Engineer: The target is a MarR family protein.

Target sequence: MSQDDRRPGSGEPGGSGSPDIPGSPDSAEAVGDLGALVGYQLKRAQSALRTQMDEALRPMGLTAPQYACLELLSRHPGASNSDLARGAFVTRQSMNALLRGLTQRGLVARASSAPSGRALPAALTSEGERLLRRAERCVGAIERRMVAGLTDDQCEALRRALSQCADALQ

Starting minibinder: GEEEIEAEDAAEEAEDDELLDEIDEAAAAEDTPEQRARRRELARRMYGASERFYRRLGRRLGLSPEEARALFLYMHALFPGLGDV

In silico complex, binder last:
């Protein structure tokens, strides 16, 4: 958002410097109403959350897909490459590359056996589990910072409202 | 019963595995407008496959259907998806 005037940079808003037309969808008044949209604020909050998560993971040497892979293996020991690709929203080729990198770092290894008695394609090592727990603490801290300016009642109301919005779009 | 649910899950997994094959093929294809449109369609179908994966995972973890959906939405909101990775 530009502080100099209502027009970002010296360029123009979506109307490309066109004169304002009262009541027009591309007027400055229409653009100003974007901040009142719940959907705009949701997108803005999500973008900020993702940026903070990426920054929190960087000192640990983790990308978001690597973090997702560790989370999935913790919750689904023995997940197949296909399962991991679906859960992390990446191709199997990308997941293969991620798994090789995590294995080279000693965070993931081939499981010897599972409680189910089946050999597993991959599992967290003790170091992988420790790094995952550290990452989870950092991600949890981001959540706490995000809501720090809200009362408990406001947080609960926000959670309920977001759930209702999501349900309405099902 | 449990046998019927397991059979349905296995069928879903097989269909979702076929989708991953299509995604791998599309990722290797030339960057043309037709291939970009195909990759967008596959990404929409991958969203459904991911939702089904978390529903199946949630059952194994003892989650209610609503809890499984919350986990799905949580993971999806944190990670960008096929076109962004």
């Amino acid at each position: 958002m530009s502080q100099d005037d209502r027009r970002p940079g010296s360029g123009e808003p979506g109307g490309s410097g066109s004169p304002d037309i009262p009541g027009s969808p591309d007027s400055a008044e229409a653009v100003g109403d974007l901040g009142a949209l719940v959907g705009y604020q949701l997108k803005r909050a999500q973008s900020a959350l993702r940026t903070q998560m990426d920054e929190a993971l960087r000192p640990m040497g983790l990308t978001a897909p690597q973090y997702a892979c560790l989370e999935l293996l913790s919750r689904h020991p023995g997940a197949s490459n296909s399962d991991l690709a679906r859960g992390a929203f990446v191709t199997r080729q990308s997941m293969n590359a991620l798994l090789r990198g995590l294995t080279q770092r000693g965070l993931v290894a081939r499981a010897s056996s599972a409680p189910s008695g089946r050999a597993l394609p991959a599992a967290l090592t003790s170091e992988g589990e420790r790094l995952l727990r550290r990452a989870e603490r950092c991600v949890g801290a981001i959540e706490r910072r995000m809501v720090a300016g809200l009362t408990d009642d406001q947080c609960e109301a926000l959670r309920r409202a977001l759930s209702q919005c999501a349900d309405a779009l099902q | 019963g449990e046998e019927e649910i397991e059979a349905e899950d296995a069928a879903e997994e097989a269909e979702d595995d076929e989708l991953l094959d299509e995604i791998d093929e599309a990722a290797a294809a030339e960057d043309t407008p037709e291939q970009r449109a195909r990759r967008r369609e596959l990404a929409r179908r991958m969203y459904g496959a991911s939702e089904r994966f978390y529903r199946r995972l949630g059952r194994r973890l003892g989650l209610s259907p609503e809890e499984a959906r919350a986990l799905f939405l949580y993971m999806h909101a944190l990670f960008p998806g096929l076109g962004d990775v």

Analyst: Every structure and outcome here is a computer prediction, not a laboratory measurement.

Engineer: What happens on swapping the binder's alanine 49 to tyrosine and leucine 71 to methionine?

Analyst: The pair is predicted to weaken binding. In helix 2, Tyr49 rests against target Arg86, which alanine only grazes, while Met71 in helix 3 keeps leucine's contact with target Arg75. Binder Met46 and Leu82 lose target Arg86 and Val90 respectively, a possible cost that can't be assigned to either swap alone.

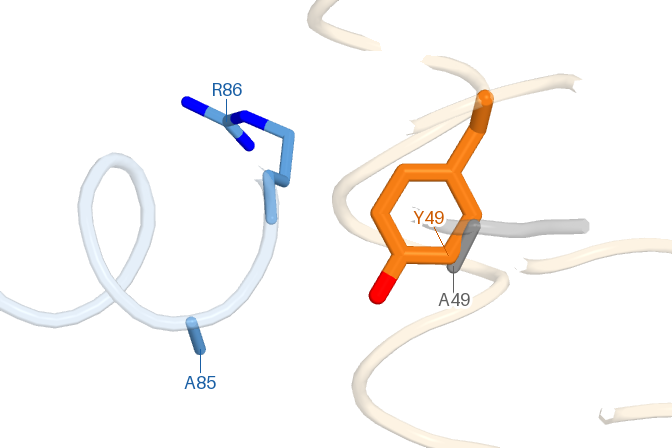
Alanine 49 to tyrosine, with the old side chain gray, the new one orange, and target Ala85 and Arg86 blue. Here and below, any dashes link polar atoms that lie close in one sampled model; some don't hold up in repeat predictions, and the text doesn't count them.

Engineer: And methionine 46 to glutamine, in helix 2?

Analyst: Predicted binding is about the same. Glutamine stays against target Phe89 and trades packing on target Arg86 for a hydrogen bond to the target's Val90 backbone, apparently an even exchange.

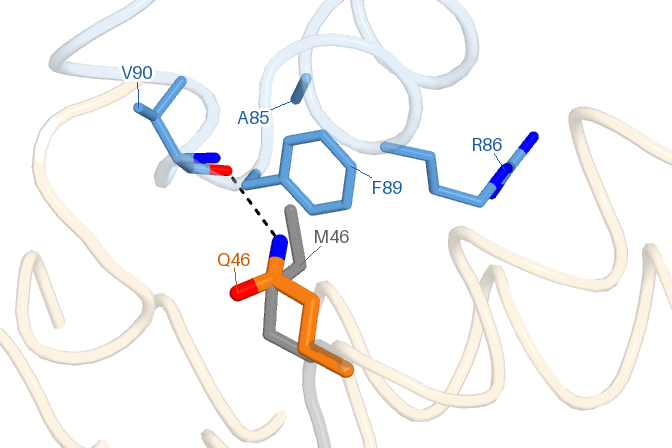
Methionine 46 to glutamine, near target Arg86, Phe89 and Val90.

Engineer: What about aspartate 16 to glutamine, in helix 1?

Analyst: It is predicted to destabilize the complex. Glutamine packs and hydrogen-bonds with target Arg86, which aspartate hardly reaches, so the contacts don't explain the loss. Removing negative charge near that arginine may matter.

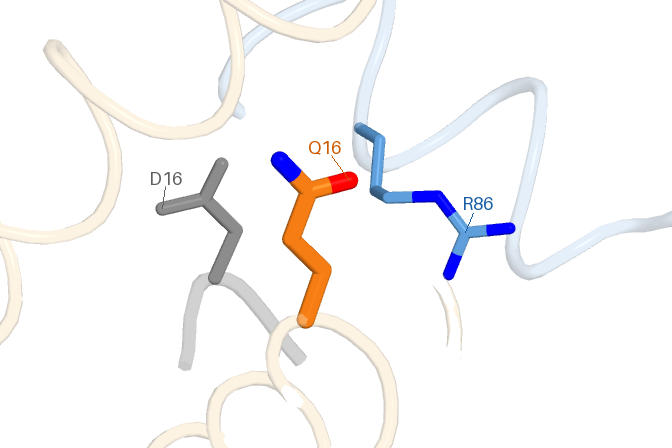
Aspartate 16 to glutamine, beside target Arg86.

Engineer: Suppose we combine aspartate 17 to asparagine with methionine 75 to phenylalanine.

Analyst: Predicted stability holds level. In helix 1, a salt bridge to target Arg86 becomes a hydrogen bond. In helix 3, the ring keeps target Glu71 and Leu72 and adds target Ala68 and Arg75. The two effects may cancel, or both may be small.

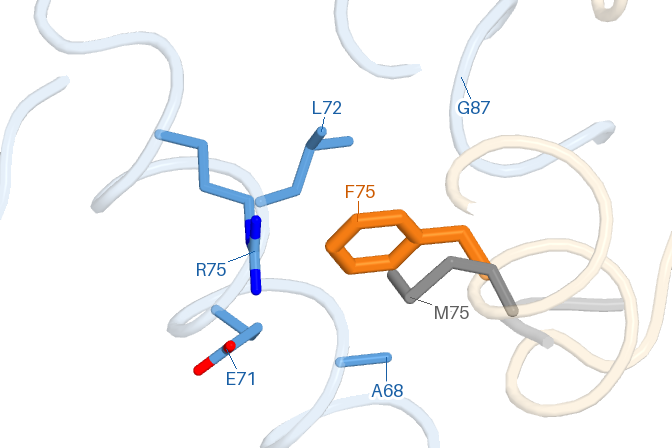
Methionine 75 to phenylalanine, among target Ala68, Glu71, Leu72 and Arg75.

Engineer: How does arginine 60 to leucine fare?

Analyst: This helix 2 swap is predicted to weaken binding. Arginine lies against target His76 and hydrogen-bonds to it. Leucine, shorter and nonpolar, finds no lasting contact.

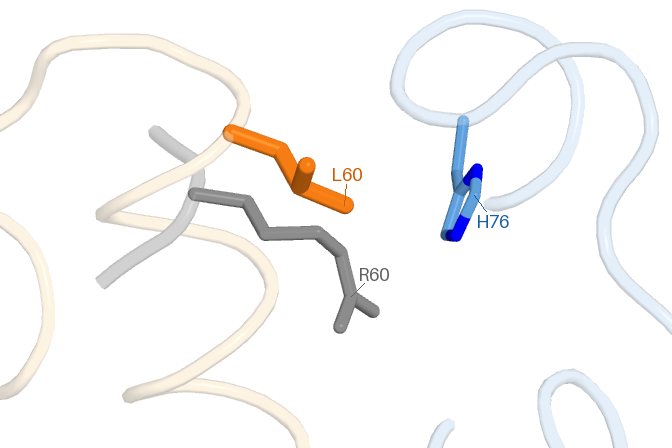
Arginine 60 to leucine, with target His76.

Engineer: Take alanine 49 to tryptophan with leucine 78 to tyrosine.

Analyst: That mutant is predicted to destabilize the complex greatly. Trp49 has no stable partner. Tyr78, in helix 3, keeps target Met53, adds target Leu49 and Val139, and hydrogen-bonds to target Glu143. Yet binder Met46 and Leu82 lose the same contacts as in the Tyr49 mutant. Bulk at 49 may shift the fit, though neither mutant isolates it.

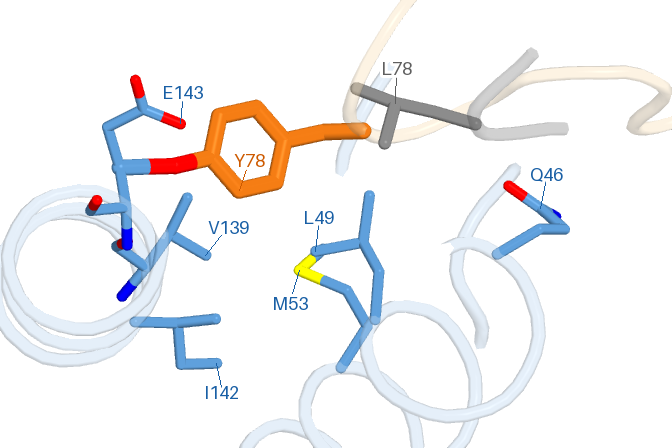
Leucine 78 to tyrosine, among target Leu49, Met53, Val139 and Glu143.

Engineer: What does tyrosine 54 to methionine do, in helix 2?

Analyst: Binding is predicted to weaken. Tyrosine touches target Leu72 and Gly87 and hydrogen-bonds to that glycine's backbone. Methionine keeps only the leucine contact, suggesting that the ring and its hydroxyl matter.

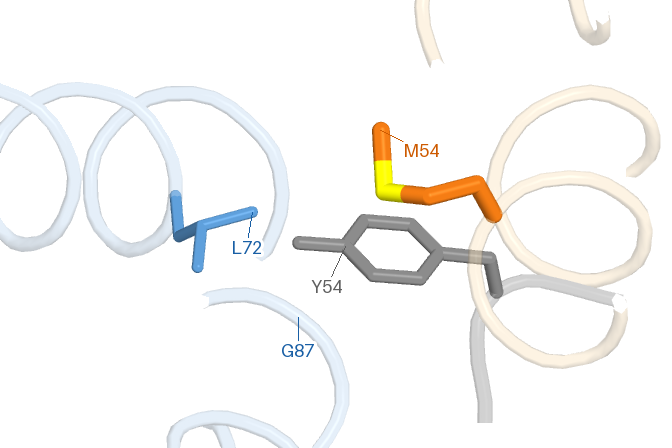
Tyrosine 54 to methionine, beside target Leu72 and Gly87.

Engineer: And tyrosine 54 to arginine, together with phenylalanine 72 to valine?

Analyst: They are predicted to weaken binding severely. The parent's rings meet target Leu72 and Gly87 from helix 2 and target Phe89 from helix 3. The mutant can't be placed reliably on the target, so its contacts and each swap's share are unknown.

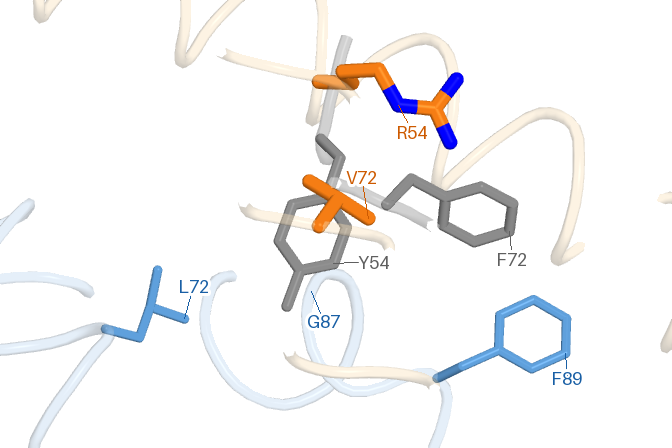
Tyrosine 54 to arginine and phenylalanine 72 to valine, with target Leu72, Gly87 and Phe89.

Engineer: What about alanine 77 to isoleucine, in helix 3?

Analyst: The swap is predicted to destabilize the complex. Alanine's backbone hydrogen bond to target Gln46 disappears, and isoleucine merely brushes target Gln46 and Leu49. Its branched side chain may hold the backbone away.

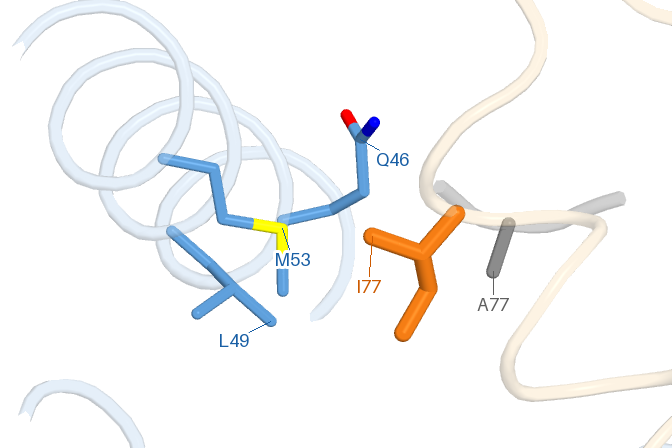
Alanine 77 to isoleucine, near target Gln46, Leu49 and Met53.

Engineer: How about phenylalanine 53 to tyrosine with glycine 83 to aspartate?

Analyst: This mutant is predicted to strengthen binding, and it replaces the starting design as the parent. In helix 2, Tyr53 keeps the ring's contacts with target Leu72, His76, Asp83, Arg86 and Gly87, and adds a hydrogen bond to that histidine. Binder position 83, in helix 3, has no regular partner before or after. Binder Phe79 and Pro80 also gain target Cys69 and Pro65 respectively. The new hydroxyl is a plausible cause, but the swaps aren't separated.

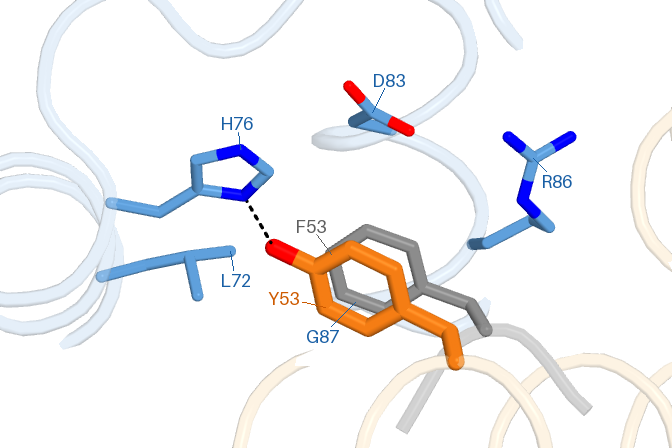
Phenylalanine 53 to tyrosine, among target Leu72, His76, Asp83 and Arg86.

Engineer: On that parent, what does leucine 82 to alanine do?

Analyst: Predicted binding hardly moves. This helix 3 position gives up its contacts around target Phe89 and Val90, while binder Tyr74 gains a hydrogen bond to target Tyr67, perhaps compensating.

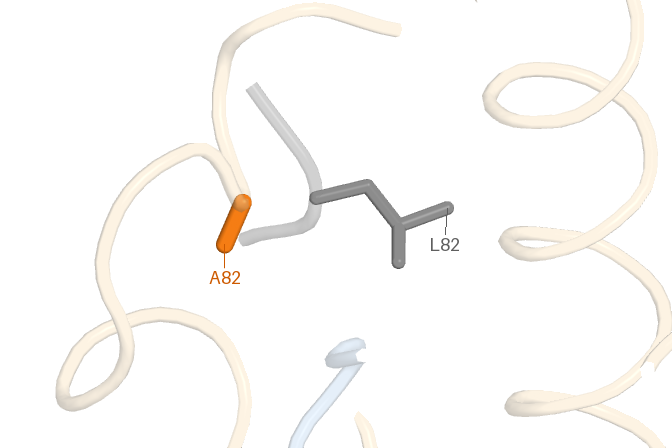
Leucine 82 to alanine, with the old binder overlaid on the new pose and no target residue close enough to draw.

Engineer: And alanine 43 to isoleucine, in helix 2?

Analyst: No real change in stability is predicted. Both side chains only skim target Phe89, so the added bulk seems to go unused.

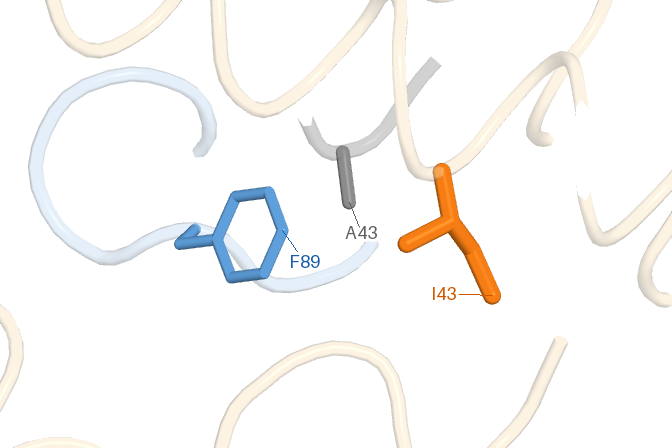
Alanine 43 to isoleucine, near target Phe89.

Engineer: What comes of phenylalanine 79 to leucine, in helix 3?

Analyst: It is predicted to bind about like the parent. Leucine keeps target Pro65, Ala68 and Ala88, loses target Cys69 and Gly87, and picks up target Ala64. A smaller hydrophobic residue appears adequate for this nonpolar patch.

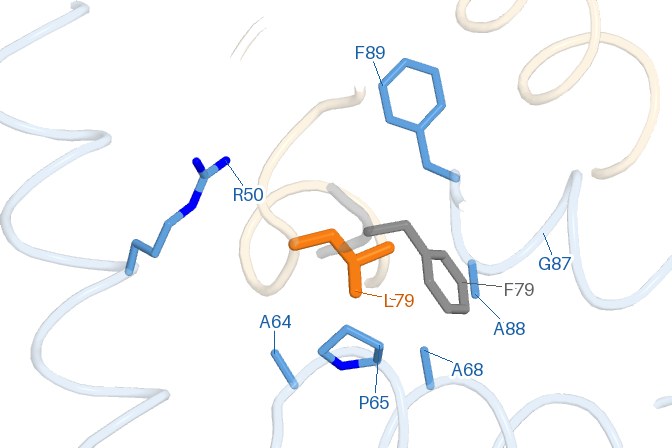
Phenylalanine 79 to leucine, among target Ala64, Pro65, Ala68 and Ala88.

Engineer: And its neighbor, proline 80 to glutamate?

Analyst: That is predicted to stabilize the complex, making this mutant the parent. Proline touches target Pro65, whereas glutamate holds no contact. However, binder Phe79 gains target Leu72, and binder Leu82 leaves target Phe89 for target Pro65 and Leu98. Proline lacks the amide hydrogen that helices use, so replacing it may let helix 3 settle better.

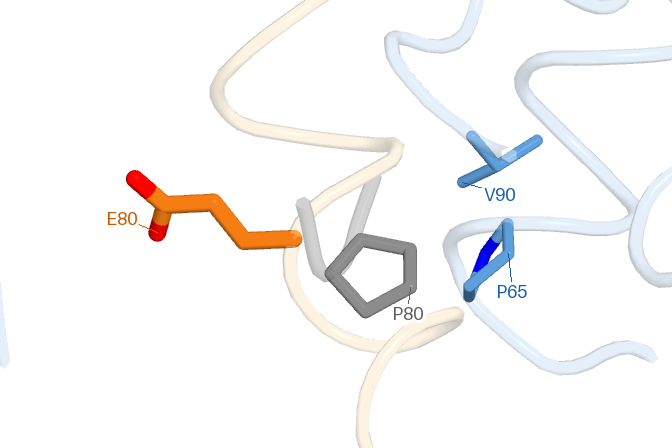
Proline 80 to glutamate, with target Pro65 and Val90.

Engineer: From there, what about methionine 75 to isoleucine?

Analyst: The prediction is essentially neutral. Methionine sits against target Ala68, Glu71 and Leu72, while isoleucine makes only glancing contacts. Binder Phe79 shifts toward target Met95 and Leu98, which may make up the difference.

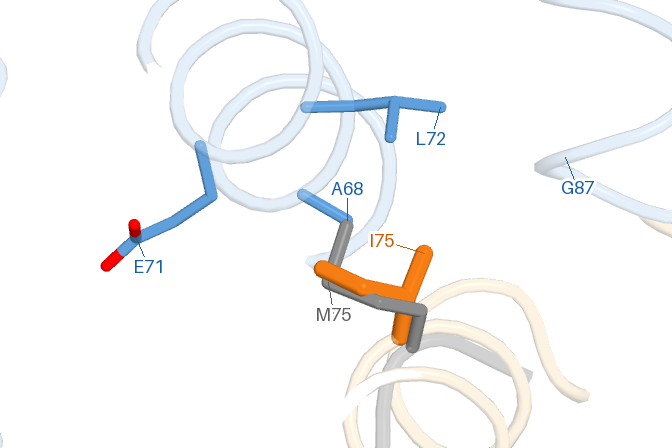
Methionine 75 to isoleucine, near target Ala68, Glu71 and Leu72.

Engineer: How does tyrosine 74 to proline turn out?

Analyst: It is predicted to weaken binding. Tyrosine only grazes target Tyr67 and Val139, and proline makes no lasting contact. Binder Phe79 and Leu82 lose target Leu72 and Leu98 respectively, consistent with proline distorting helix 3.

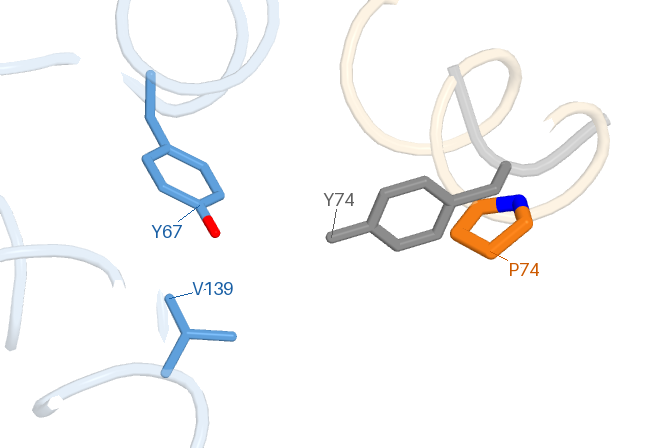
Tyrosine 74 to proline, with target Tyr67 and Val139.

Engineer: Suppose we pair methionine 75 to phenylalanine with leucine 82 to alanine.

Analyst: Predicted stability stays near the parent's. Phe75 adds target Arg75 to methionine's contacts, while Ala82 keeps target Pro65 but loses target Val90 and Leu98. Packing gained may balance packing lost.

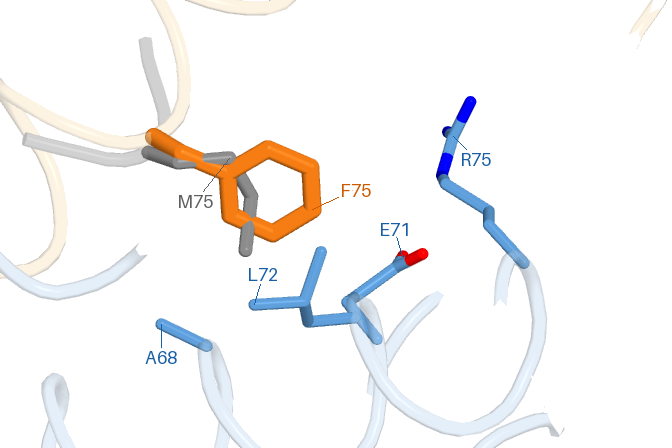
Methionine 75 to phenylalanine, beside target Ala68, Glu71, Leu72 and Arg75.

Engineer: And aspartate 17 to asparagine with methionine 46 to glutamine?

Analyst: Together they leave predicted binding much as it is. Asn17 replaces salt bridges to target Arg86 and Arg118 with a hydrogen bond to the former. Gln46 again trades target Arg86 for the target's Val90 backbone. The new polar contacts may cover the losses.

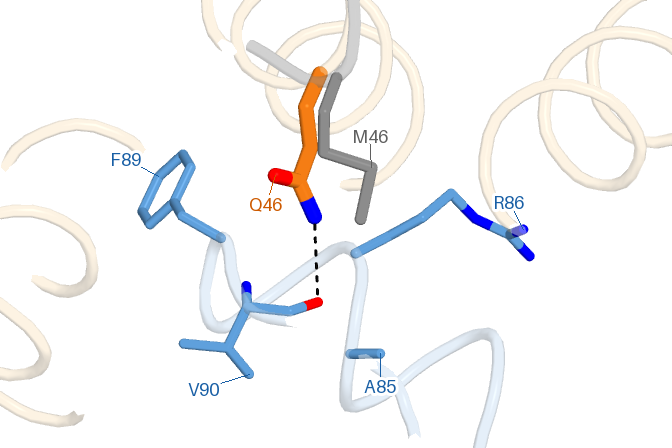
Methionine 46 to glutamine, with target Arg86, Phe89 and Val90.

Engineer: Which design is best overall?

Analyst: The one carrying phenylalanine 53 to tyrosine, glycine 83 to aspartate and proline 80 to glutamate. It is predicted to bind far more strongly than the start, with a confidently modelled interface.

Its sequence: GEEEIEAEDAAEEAEDDELLDEIDEAAAAEDTPEQRARRRELARRMYGASERYYRRLGRRLGLSPEEARALFLYMHALFEGLDDV

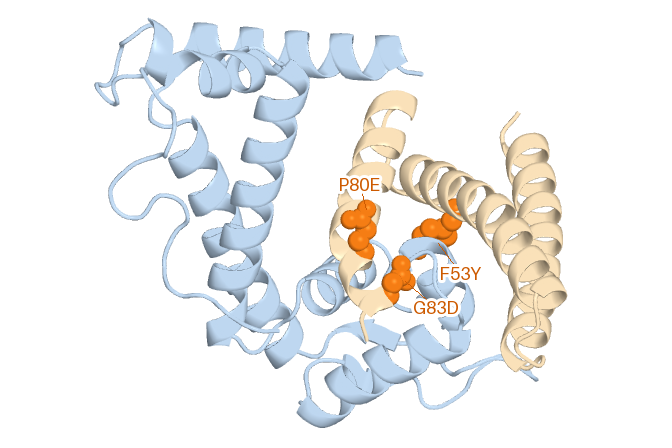
The whole final complex, with the target pale blue, the binder pale orange and the side chains that differ from the start as orange spheres.

Engineer: So what does this target want from a binder?

Analyst: The predictions favor an acidic helix 1, with Glu13, Asp17, Asp21 and Asp24 facing target Arg86, Arg92 and Arg118. Aspartate is preferred to glutamine at binder position 16, although 17 tolerates asparagine in paired swaps.

On helix 2, they favor side chains that both pack and hydrogen-bond: Tyr53 and Arg60 at target His76, and Tyr54 at target Leu72 and Gly87.

On helix 3, they favor a hydrophobic face of Met75, Leu78, Phe79 and Leu82 against the target's Met53, Pro65, Ala68 and Leu72, with latitude in size at binder positions 75, 79 and 82. Keep binder position 77 small, avoid proline at 74 and 80, and retain Tyr54 and Arg60. Large aromatics at binder position 49 also look risky, though that evidence comes only from paired swaps.